# Tuning an antibody Fv against a helix-turn-helix protein

One helical glutamate stood out on this target, a helix-turn-helix domain-containing protein from Bacillota: the starting antibody Fv met it with a salt bridge and with both side-chain and backbone hydrogen bonds. All structures and binding effects here were inferred by computation, not observed.

Target: MDVAKKIRIMLVEENLKIIDLADRLNTSHQNISAKLKRNNFSVKEMEQIAEVLGYDLEINFTKNKK

Starting Fv: VH: EVQLQESGPGLVKPSETLSLTCTVSGFSLTTKSVSWVRQPPGKGLEWLGVMWLGGSATYNSVFKSRLTISKDNSKNQVSLKLSSVTAADTAVYYCARSGRYGYALAYWGQGTLVTVSS VL: DIVLTQSPDSLAVSLGERATINCRASESLYRAGRNSLHWFQQKPGQPPKLLIYRASNRASGIPDRFSGSGSRTDFTLTISSLQAEDVAVYYCHQTFSDVETFGGGTKVEIK

The predicted pose of the binder on its target:
Amino acid sequence: MDVAKKIRIMLVEENLKIIDLADRLNTSHQNISAKLKRNNFSVKEMEQIAEVLGYDLEINFTKNKK
Amino acid sequence: EVQLQESGPGLVKPSETLSLTCTVSGFSLTTKSVSWVRQPPGKGLEWLGVMWLGGSATYNSVFKSRLTISKDNSKNQVSLKLSSVTAADTAVYYCARSGRYGYALAYWGQGTLVTVSS
Amino acid sequence: DIVLTQSPDSLAVSLGERATINCRASESLYRAGRNSLHWFQQKPGQPPKLLIYRASNRASGIPDRFSGSGSRTDFTLTISSLQAEDVAVYYCHQTFSDVETFGGGTKVEIK
Repeated sequence: MDVAKKIRIMLVEENLKIIDLADRLNTSHQNISAKLKRNNFSVKEMEQIAEVLGYDLEINFTKNKK
Repeated sequence: EVQLQESGPGLVKPSETLSLTCTVSGFSLTTKSVSWVRQPPGKGLEWLGVMWLGGSATYNSVFKSRLTISKDNSKNQVSLKLSSVTAADTAVYYCARSGRYGYALAYWGQGTLVTVSS
Repeated sequence: DIVLTQSPDSLAVSLGERATINCRASESLYRAGRNSLHWFQQKPGQPPKLLIYRASNRASGIPDRFSGSGSRTDFTLTISSLQAEDVAVYYCHQTFSDVETFGGGTKVEIK
């Protein structure tokens, strides 16, 4: 799952820049940019990003059918 | 259970600073933003600003020069300060929190009346 | 700042009849497939209560006689069969801009 791509799309949809996201989270533009390059976000980080961009985060596990 | 409760002095003198506290429970200020909204008696709702997770705020442009929103995550408190008040700042002040619906304010405190009078 | 103009300012409707409230935005509230326009009900002495979010979605616990419609700049709140407990002031609210605004309110009364 490419979370970084989803976050970039969300920023475009909200007409916000990486620096705006970083400010709302009290972190640096460089830190957010590095996480986007690595696609390395914890669930807690994804929840915080969703909050400050106005999205709901849902994570689903679907049991395989037999 | 999500709760928000506003507190502070009910009477403030003109030219002084209005100072209010929103105490929250049932959620963390590290995971949810809190907004301030006011309502002058007999009038409509006015959005004042939002306190983001990281401690920065976005303000209504009309009030930006007089308004400070801050928070203390460990005390579960969001504070509002409005300087140089006049009678026009007499209002019920609410704090509110978004729900699951992207900035839609689903949870509100009961409100506290602040009267600006000599 | 985005101005929200509500009409009418007040409305008297017989019990069981339809109430229609309009909200017009000074610019489009539509982006990325959604309209960031919400509706609130406020009864005397109470905080506002969220009714409708994103133009047309009922909030949890809201009766289905409340519905929202419209897009971009023109939005409508409809109460399909007015009941006594629906006497209140209704506000539209936009979150499209970082600086949010409310409409002036519409007072709904029983005729």

That glutamate was target Glu51. Numbering runs sequentially along each chain rather than following an antibody scheme.

## Trial 1: heavy-chain p.Thr31Arg

Thr31, in CDR-H1, only grazed target Glu51. With arginine there, predicted affinity was essentially unchanged, and the starting Fv remained the working design. The new side chain formed a salt bridge with target Glu47 but lay near target Lys44, so attraction and repulsion may have cancelled.

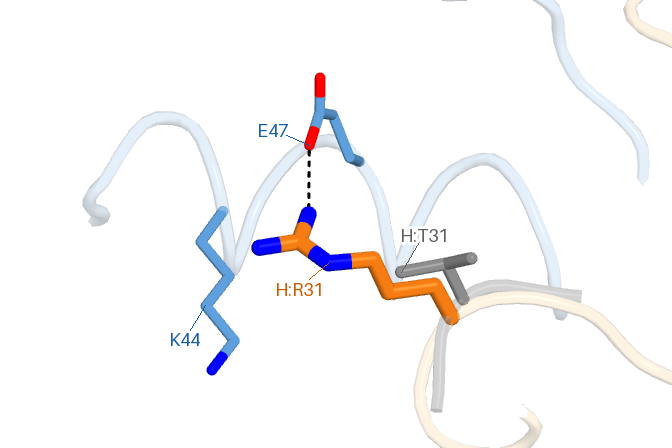
Heavy-chain p.Thr31Arg beside target Lys44 and Glu47, with the old side chain gray, the new one orange and target residues blue. Throughout, dashed lines are the polar contacts of just the one model drawn; the description keeps to bonds found in a majority of the models.

## Trial 2: heavy-chain p.Ser33Leu

Ser33, also in CDR-H1, hydrogen-bonded to target Glu51 through its backbone and its hydroxyl. Leucine increased predicted affinity and was carried forward. It kept the backbone bond and rested against the glutamate, although heavy-chain Ser56 lost a bond to the backbone of target Asp23. Nonpolar contact was apparently worth more here than the hydroxyl.

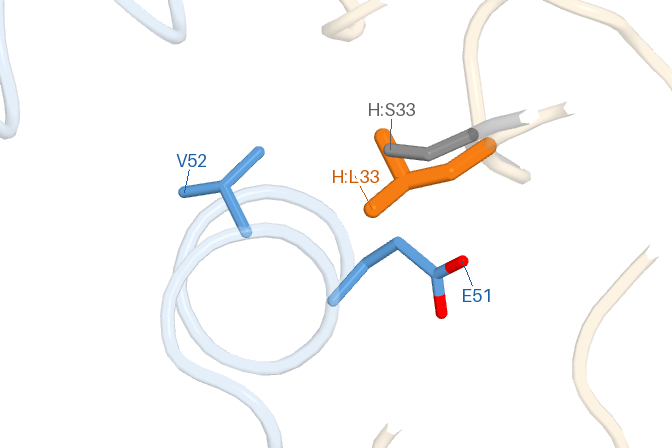
Heavy-chain p.Ser33Leu beside target Glu51 and Val52.

## Trial 3: heavy-chain p.Thr31Ile

Thr31 now made glancing contact with target Lys44 and Glu51. Isoleucine scored about level with the working design and was not kept. It leaned on Lys44, a contact perhaps too peripheral to matter.

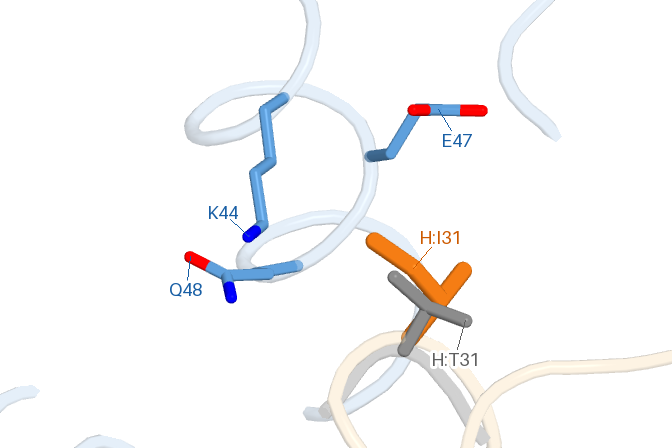
Heavy-chain p.Thr31Ile with target Lys44, Glu47 and Gln48.

## Trial 4: heavy-chain p.Leu33Phe and p.Gly54His

Leu33 lay against target Glu51, while Gly54 in CDR-H2 shared a backbone hydrogen bond with target Arg24. Predicted affinity decreased sharply, and both mutations were discarded. The variant could not be placed reliably on the target. Either ring might have crowded the interface, but their effects could not be separated.

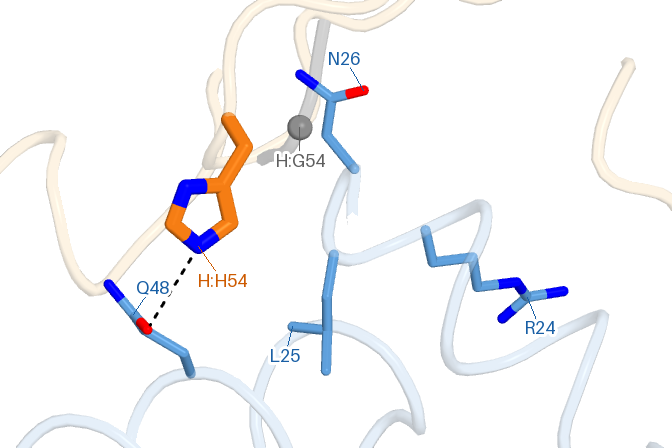
Heavy-chain p.Gly54His near target Arg24, Leu25, Asn26 and Gln48.

## Trial 5: light-chain p.Arg31Phe

Arg31, in CDR-L1, ran along target Glu13 and Glu14, bonding to the backbone of the first and forming a salt bridge with the second. Phenylalanine scored far below the working design. No dependable binding geometry emerged, plausibly because an aromatic ring offers this acidic patch neither positive charge nor hydrogen-bond donors.

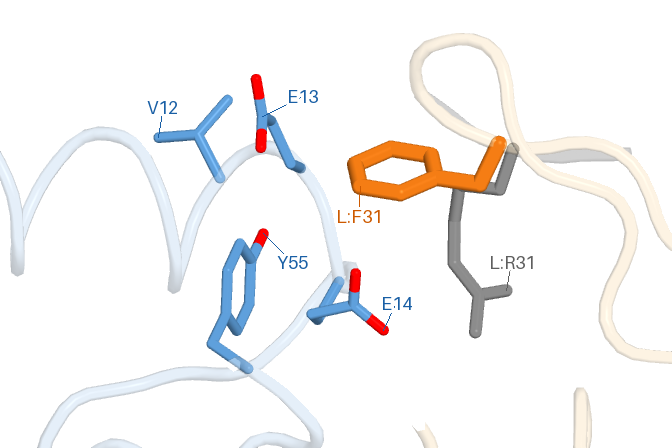
Light-chain p.Arg31Phe, overlaid on the earlier pose, with target Glu13, Glu14 and Tyr55.

## Trial 6: heavy-chain p.Trp52Gln

Trp52 of CDR-H2 covered target Arg24 and Val52. Glutamine was expected to reduce affinity greatly, so tryptophan stayed. The modelled complex was too uncertain to interpret, but a small, flexible amide probably could not replace the broad face that an indole presents to arginine and valine.

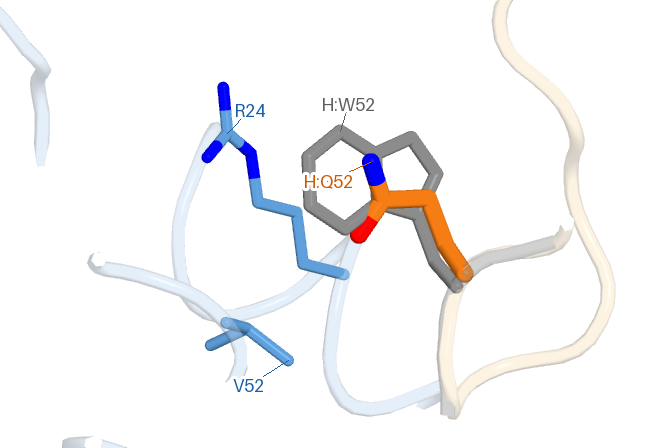
Heavy-chain p.Trp52Gln with target Arg24 and Val52.

## Trial 7: heavy-chain p.Leu53Phe

Leu53, in CDR-H2, nestled among target Gln48, Glu51 and Val52, its backbone bonded to that of target Arg24. Phenylalanine left predicted affinity about where it was and was not adopted. It preserved those contacts and reached target Leu25. Elsewhere, heavy-chain Thr31 met target Glu47, and light-chain Arg54 bonded to the backbone of target Gly54. The contacts did not explain why these additions brought no gain.

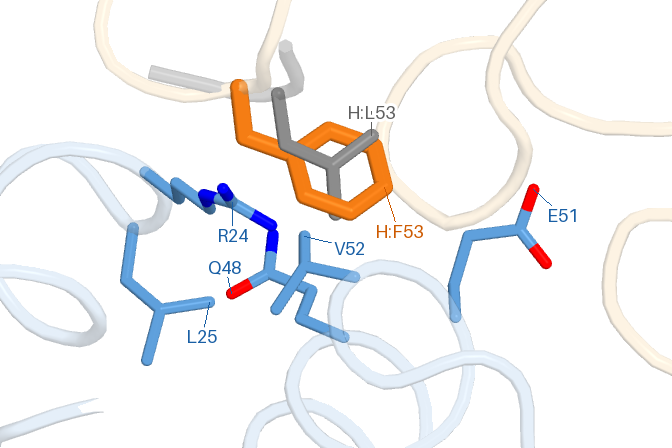
Heavy-chain p.Leu53Phe among target Leu25, Gln48, Glu51 and Val52.

## Trial 8: light-chain p.Arg54Glu

Arg54 of CDR-L2 merely brushed target Gly54. Predicted affinity was much lower with glutamate, which was rejected. There was no trustworthy model of the complex, and so faint a contact hardly explained the drop. Charge reversal near a largely acidic site was one possible cause.

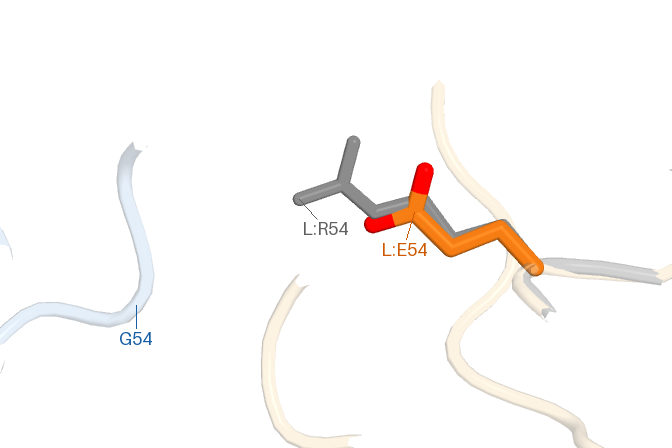
Light-chain p.Arg54Glu, overlaid on the earlier pose, near target Gly54.

## Trial 9: heavy-chain p.Thr31Arg

Thr31, at the fringe of target Lys44 and Glu51, again became arginine, this time alongside heavy-chain Leu33. The mutation was expected neither to help nor to hurt, and threonine remained. Arginine only skimmed Glu51, suggesting that its earlier salt bridge was easily given up.

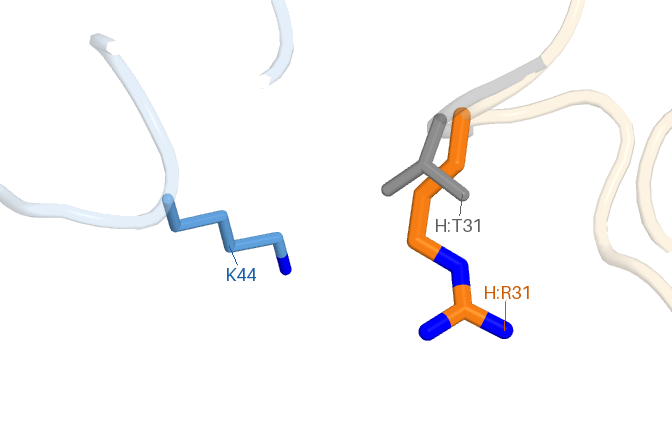
Heavy-chain p.Thr31Arg near target Lys44.

## Trial 10: heavy-chain p.Leu53Arg

Leu53 still sat against target Gln48, Glu51 and Val52. Arginine scored far below the working design and yielded no reliable pose. Since phenylalanine had been tolerated, the likelier problem was burying a charge, rather than size alone.

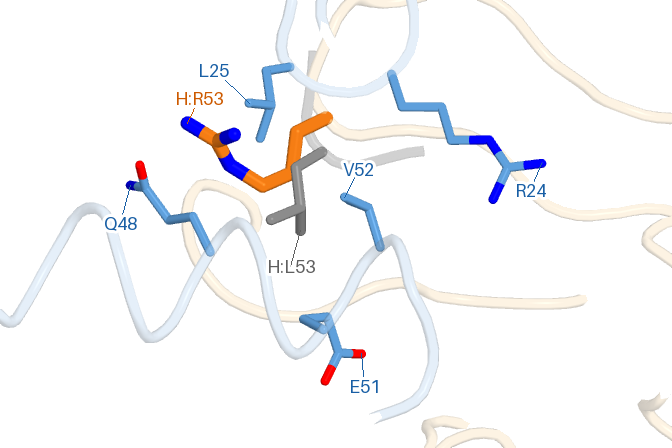
Heavy-chain p.Leu53Arg among target Leu25, Gln48, Glu51 and Val52.

## Trial 11: heavy-chain p.Leu53Arg and p.Gly54Ser

Both original residues hydrogen-bonded to the backbone of target Arg24. Replacing them was expected to hurt affinity badly, and neither mutation was kept. The new contacts could not be established. Arginine alone had already caused a large drop, so serine's own effect was unknown, beyond offering no rescue.

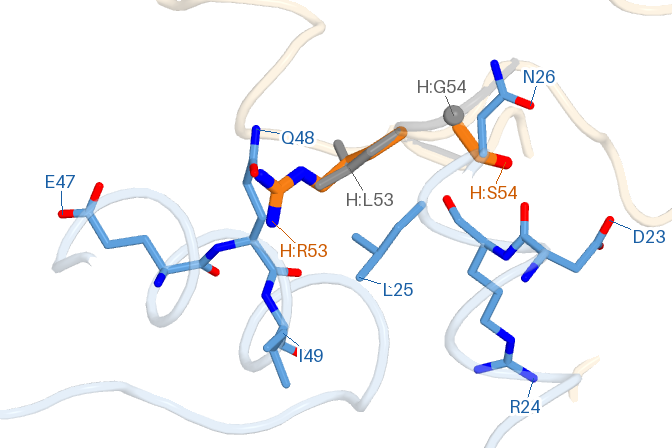
Heavy-chain p.Leu53Arg and p.Gly54Ser, overlaid on the earlier pose, near target Arg24, Leu25, Asn26 and Gln48.

## Trial 12: heavy-chain p.Lys32Asn and p.Arg100His

Lys32 of CDR-H1 formed a salt bridge with target Glu51, and Arg100 of CDR-H3 lay just within reach of target Asp56 and Glu58. Predicted affinity decreased steeply, leaving the working design in place. Asparagine retained only marginal contact with Glu51, as did histidine with Asp56. The lost salt bridge, the reduced positive charge overall, or both could have been responsible.

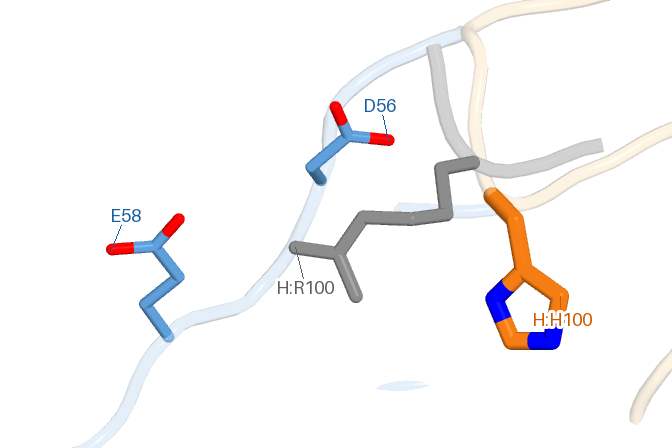
Heavy-chain p.Arg100His near target Asp56 and Glu58.

## Trial 13: heavy-chain p.Ser98Arg and p.Tyr103Phe

In CDR-H3, Ser98 hydrogen-bonded to target Glu51. Tyr103 lay over target Leu53 and Gly54 and bonded to the target backbone at Val52 and Gly54. Together the mutations were expected to enhance affinity greatly, and the variant became the working design.

Arg98 stretched along target Glu51 and Gly54, formed salt bridges with target Glu51 and Asp56, and bonded to the target backbone at Gly54 and Tyr55. Phe103 gave up tyrosine's hydrogen bonds but covered target Val52, Leu53 and Gly54. The backbones of heavy-chain Tyr101 and Gly102 gained bonds to target Asp56 and Gly54, respectively, and heavy-chain Leu33 reached target Val52. The arginine network was an appealing explanation, but neither mutation was tested alone.

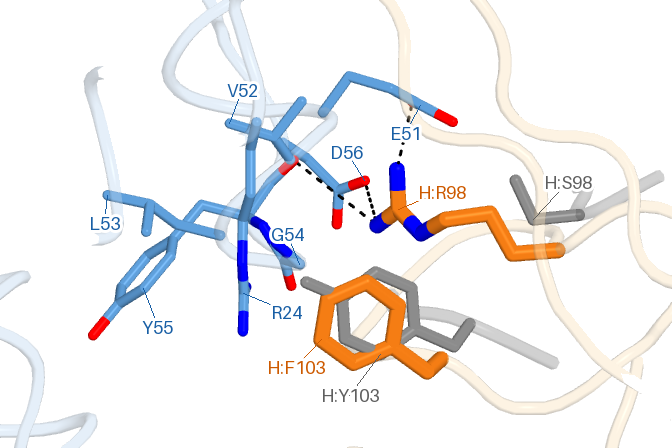
Heavy-chain p.Ser98Arg and p.Tyr103Phe with target Arg24 and the stretch from Glu51 to Asp56.

## Trial 14: heavy-chain p.Gly54Ala

Heavy-chain Gly54 still held its backbone bond to target Arg24. Predicted affinity was lower with alanine, so glycine stayed. That bond gave way to loose contact with target Asp23 through Asn26, and heavy-chain Arg98 lost its bond to target Gly54. The loop may have needed glycine's small size or backbone freedom, consistent with the paired trials involving histidine and serine.

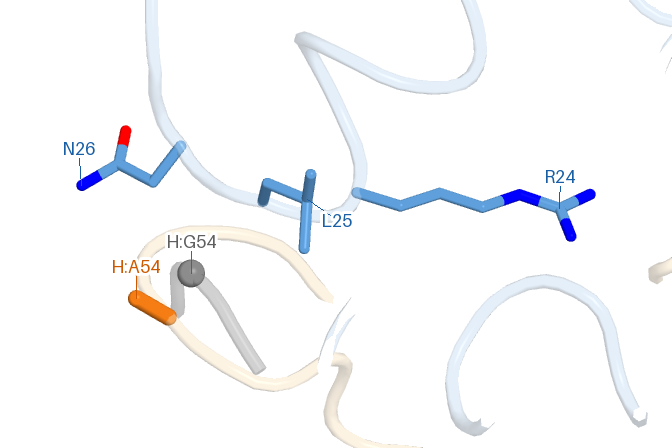
Heavy-chain p.Gly54Ala beside target Arg24, Leu25 and Asn26.

## Trial 15: heavy-chain p.Thr31Asn

By now Thr31 rested on target Glu47. Asparagine made no appreciable difference to predicted affinity and was set aside. It lightly touched target Gln48 and Glu51 instead. As with arginine and isoleucine, this side chain seemed to contribute little.

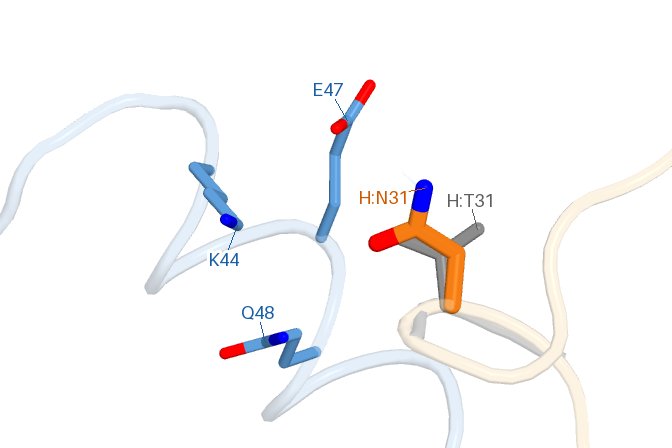
Heavy-chain p.Thr31Asn with target Lys44, Glu47 and Gln48.

## Trial 16: heavy-chain p.Leu33Val and p.Arg98Ser

Leu33 contacted target Glu51 and Val52, while Arg98 bridged target Glu51 and Asp56. The variant scored below the working design and was dropped. Valine kept the Glu51 contacts but not Val52, serine scarcely reached Glu51, and the backbone bonds from heavy-chain Tyr101 and Gly102 disappeared. Dismantling the arginine network probably mattered, though the shorter valine could have contributed.

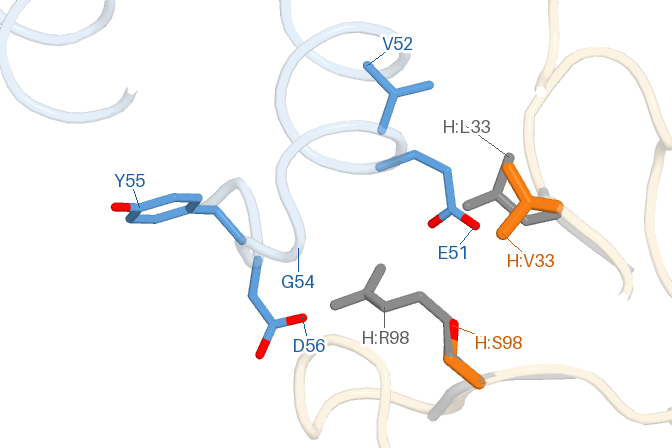
Heavy-chain p.Leu33Val and p.Arg98Ser with target Glu51, Val52, Gly54, Tyr55 and Asp56.

## Trial 17: heavy-chain p.Leu33Ile

Leu33 bonded to target Glu51 through its backbone and lay against both that residue and target Val52. Predicted affinity was higher with isoleucine, which entered the working design. It retained the Glu51 interactions and lost the one with Val52, so the contacts did not explain the gain. Its branching may have suited the loop better.

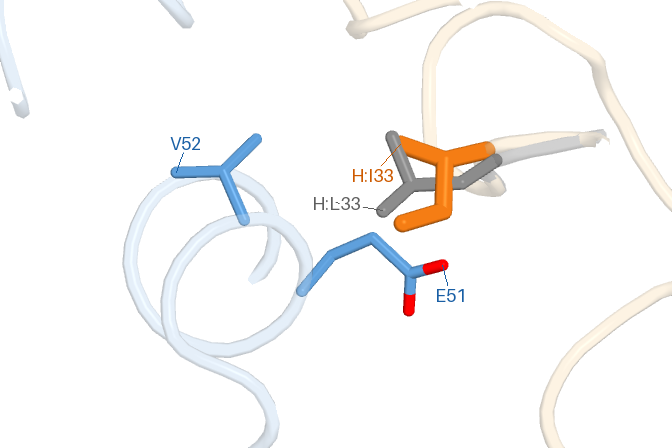
Heavy-chain p.Leu33Ile beside target Glu51 and Val52.

## The resulting design and the target's preferences

The best design carried heavy-chain p.Ser33Ile, p.Ser98Arg and p.Tyr103Phe. Its predicted affinity was far higher than that of the starting Fv, and its interface was modelled with confidence.

Final Fv: VH: EVQLQESGPGLVKPSETLSLTCTVSGFSLTTKIVSWVRQPPGKGLEWLGVMWLGGSATYNSVFKSRLTISKDNSKNQVSLKLSSVTAADTAVYYCARRGRYGFALAYWGQGTLVTVSS VL: DIVLTQSPDSLAVSLGERATINCRASESLYRAGRNSLHWFQQKPGQPPKLLIYRASNRASGIPDRFSGSGSRTDFTLTISSLQAEDVAVYYCHQTFSDVETFGGGTKVEIK

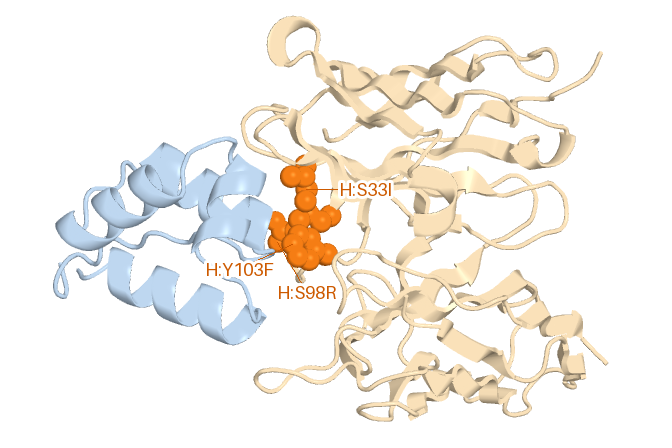
The whole final complex, with the target pale blue, the binder pale orange and side chains that differ from the start as orange spheres.

Around target Glu51, the predictions favored positive charge combined with nonpolar contact: on the heavy chain, lysine at 32, an aliphatic residue at 33 (preferably isoleucine), and Arg98 reaching toward target Asp56, paired with Phe103. Between target Arg24 and Val52, they favored heavy-chain Trp52, leucine or phenylalanine at 53, and glycine at 54. Heavy-chain position 31 tolerated every replacement tried.

On the light chain, they favored keeping Arg31 beside target Glu13 and Glu14, and Arg54 at the rim. Light-chain Arg34 paired with those glutamates and light-chain Asp98 with target Arg24, though neither was varied.

The predictions argued against removing or reversing positive charge facing this acidic surface and, in CDR-H2, against trading the tryptophan for a smaller polar residue, putting a charge at 53 or adding a side chain at 54.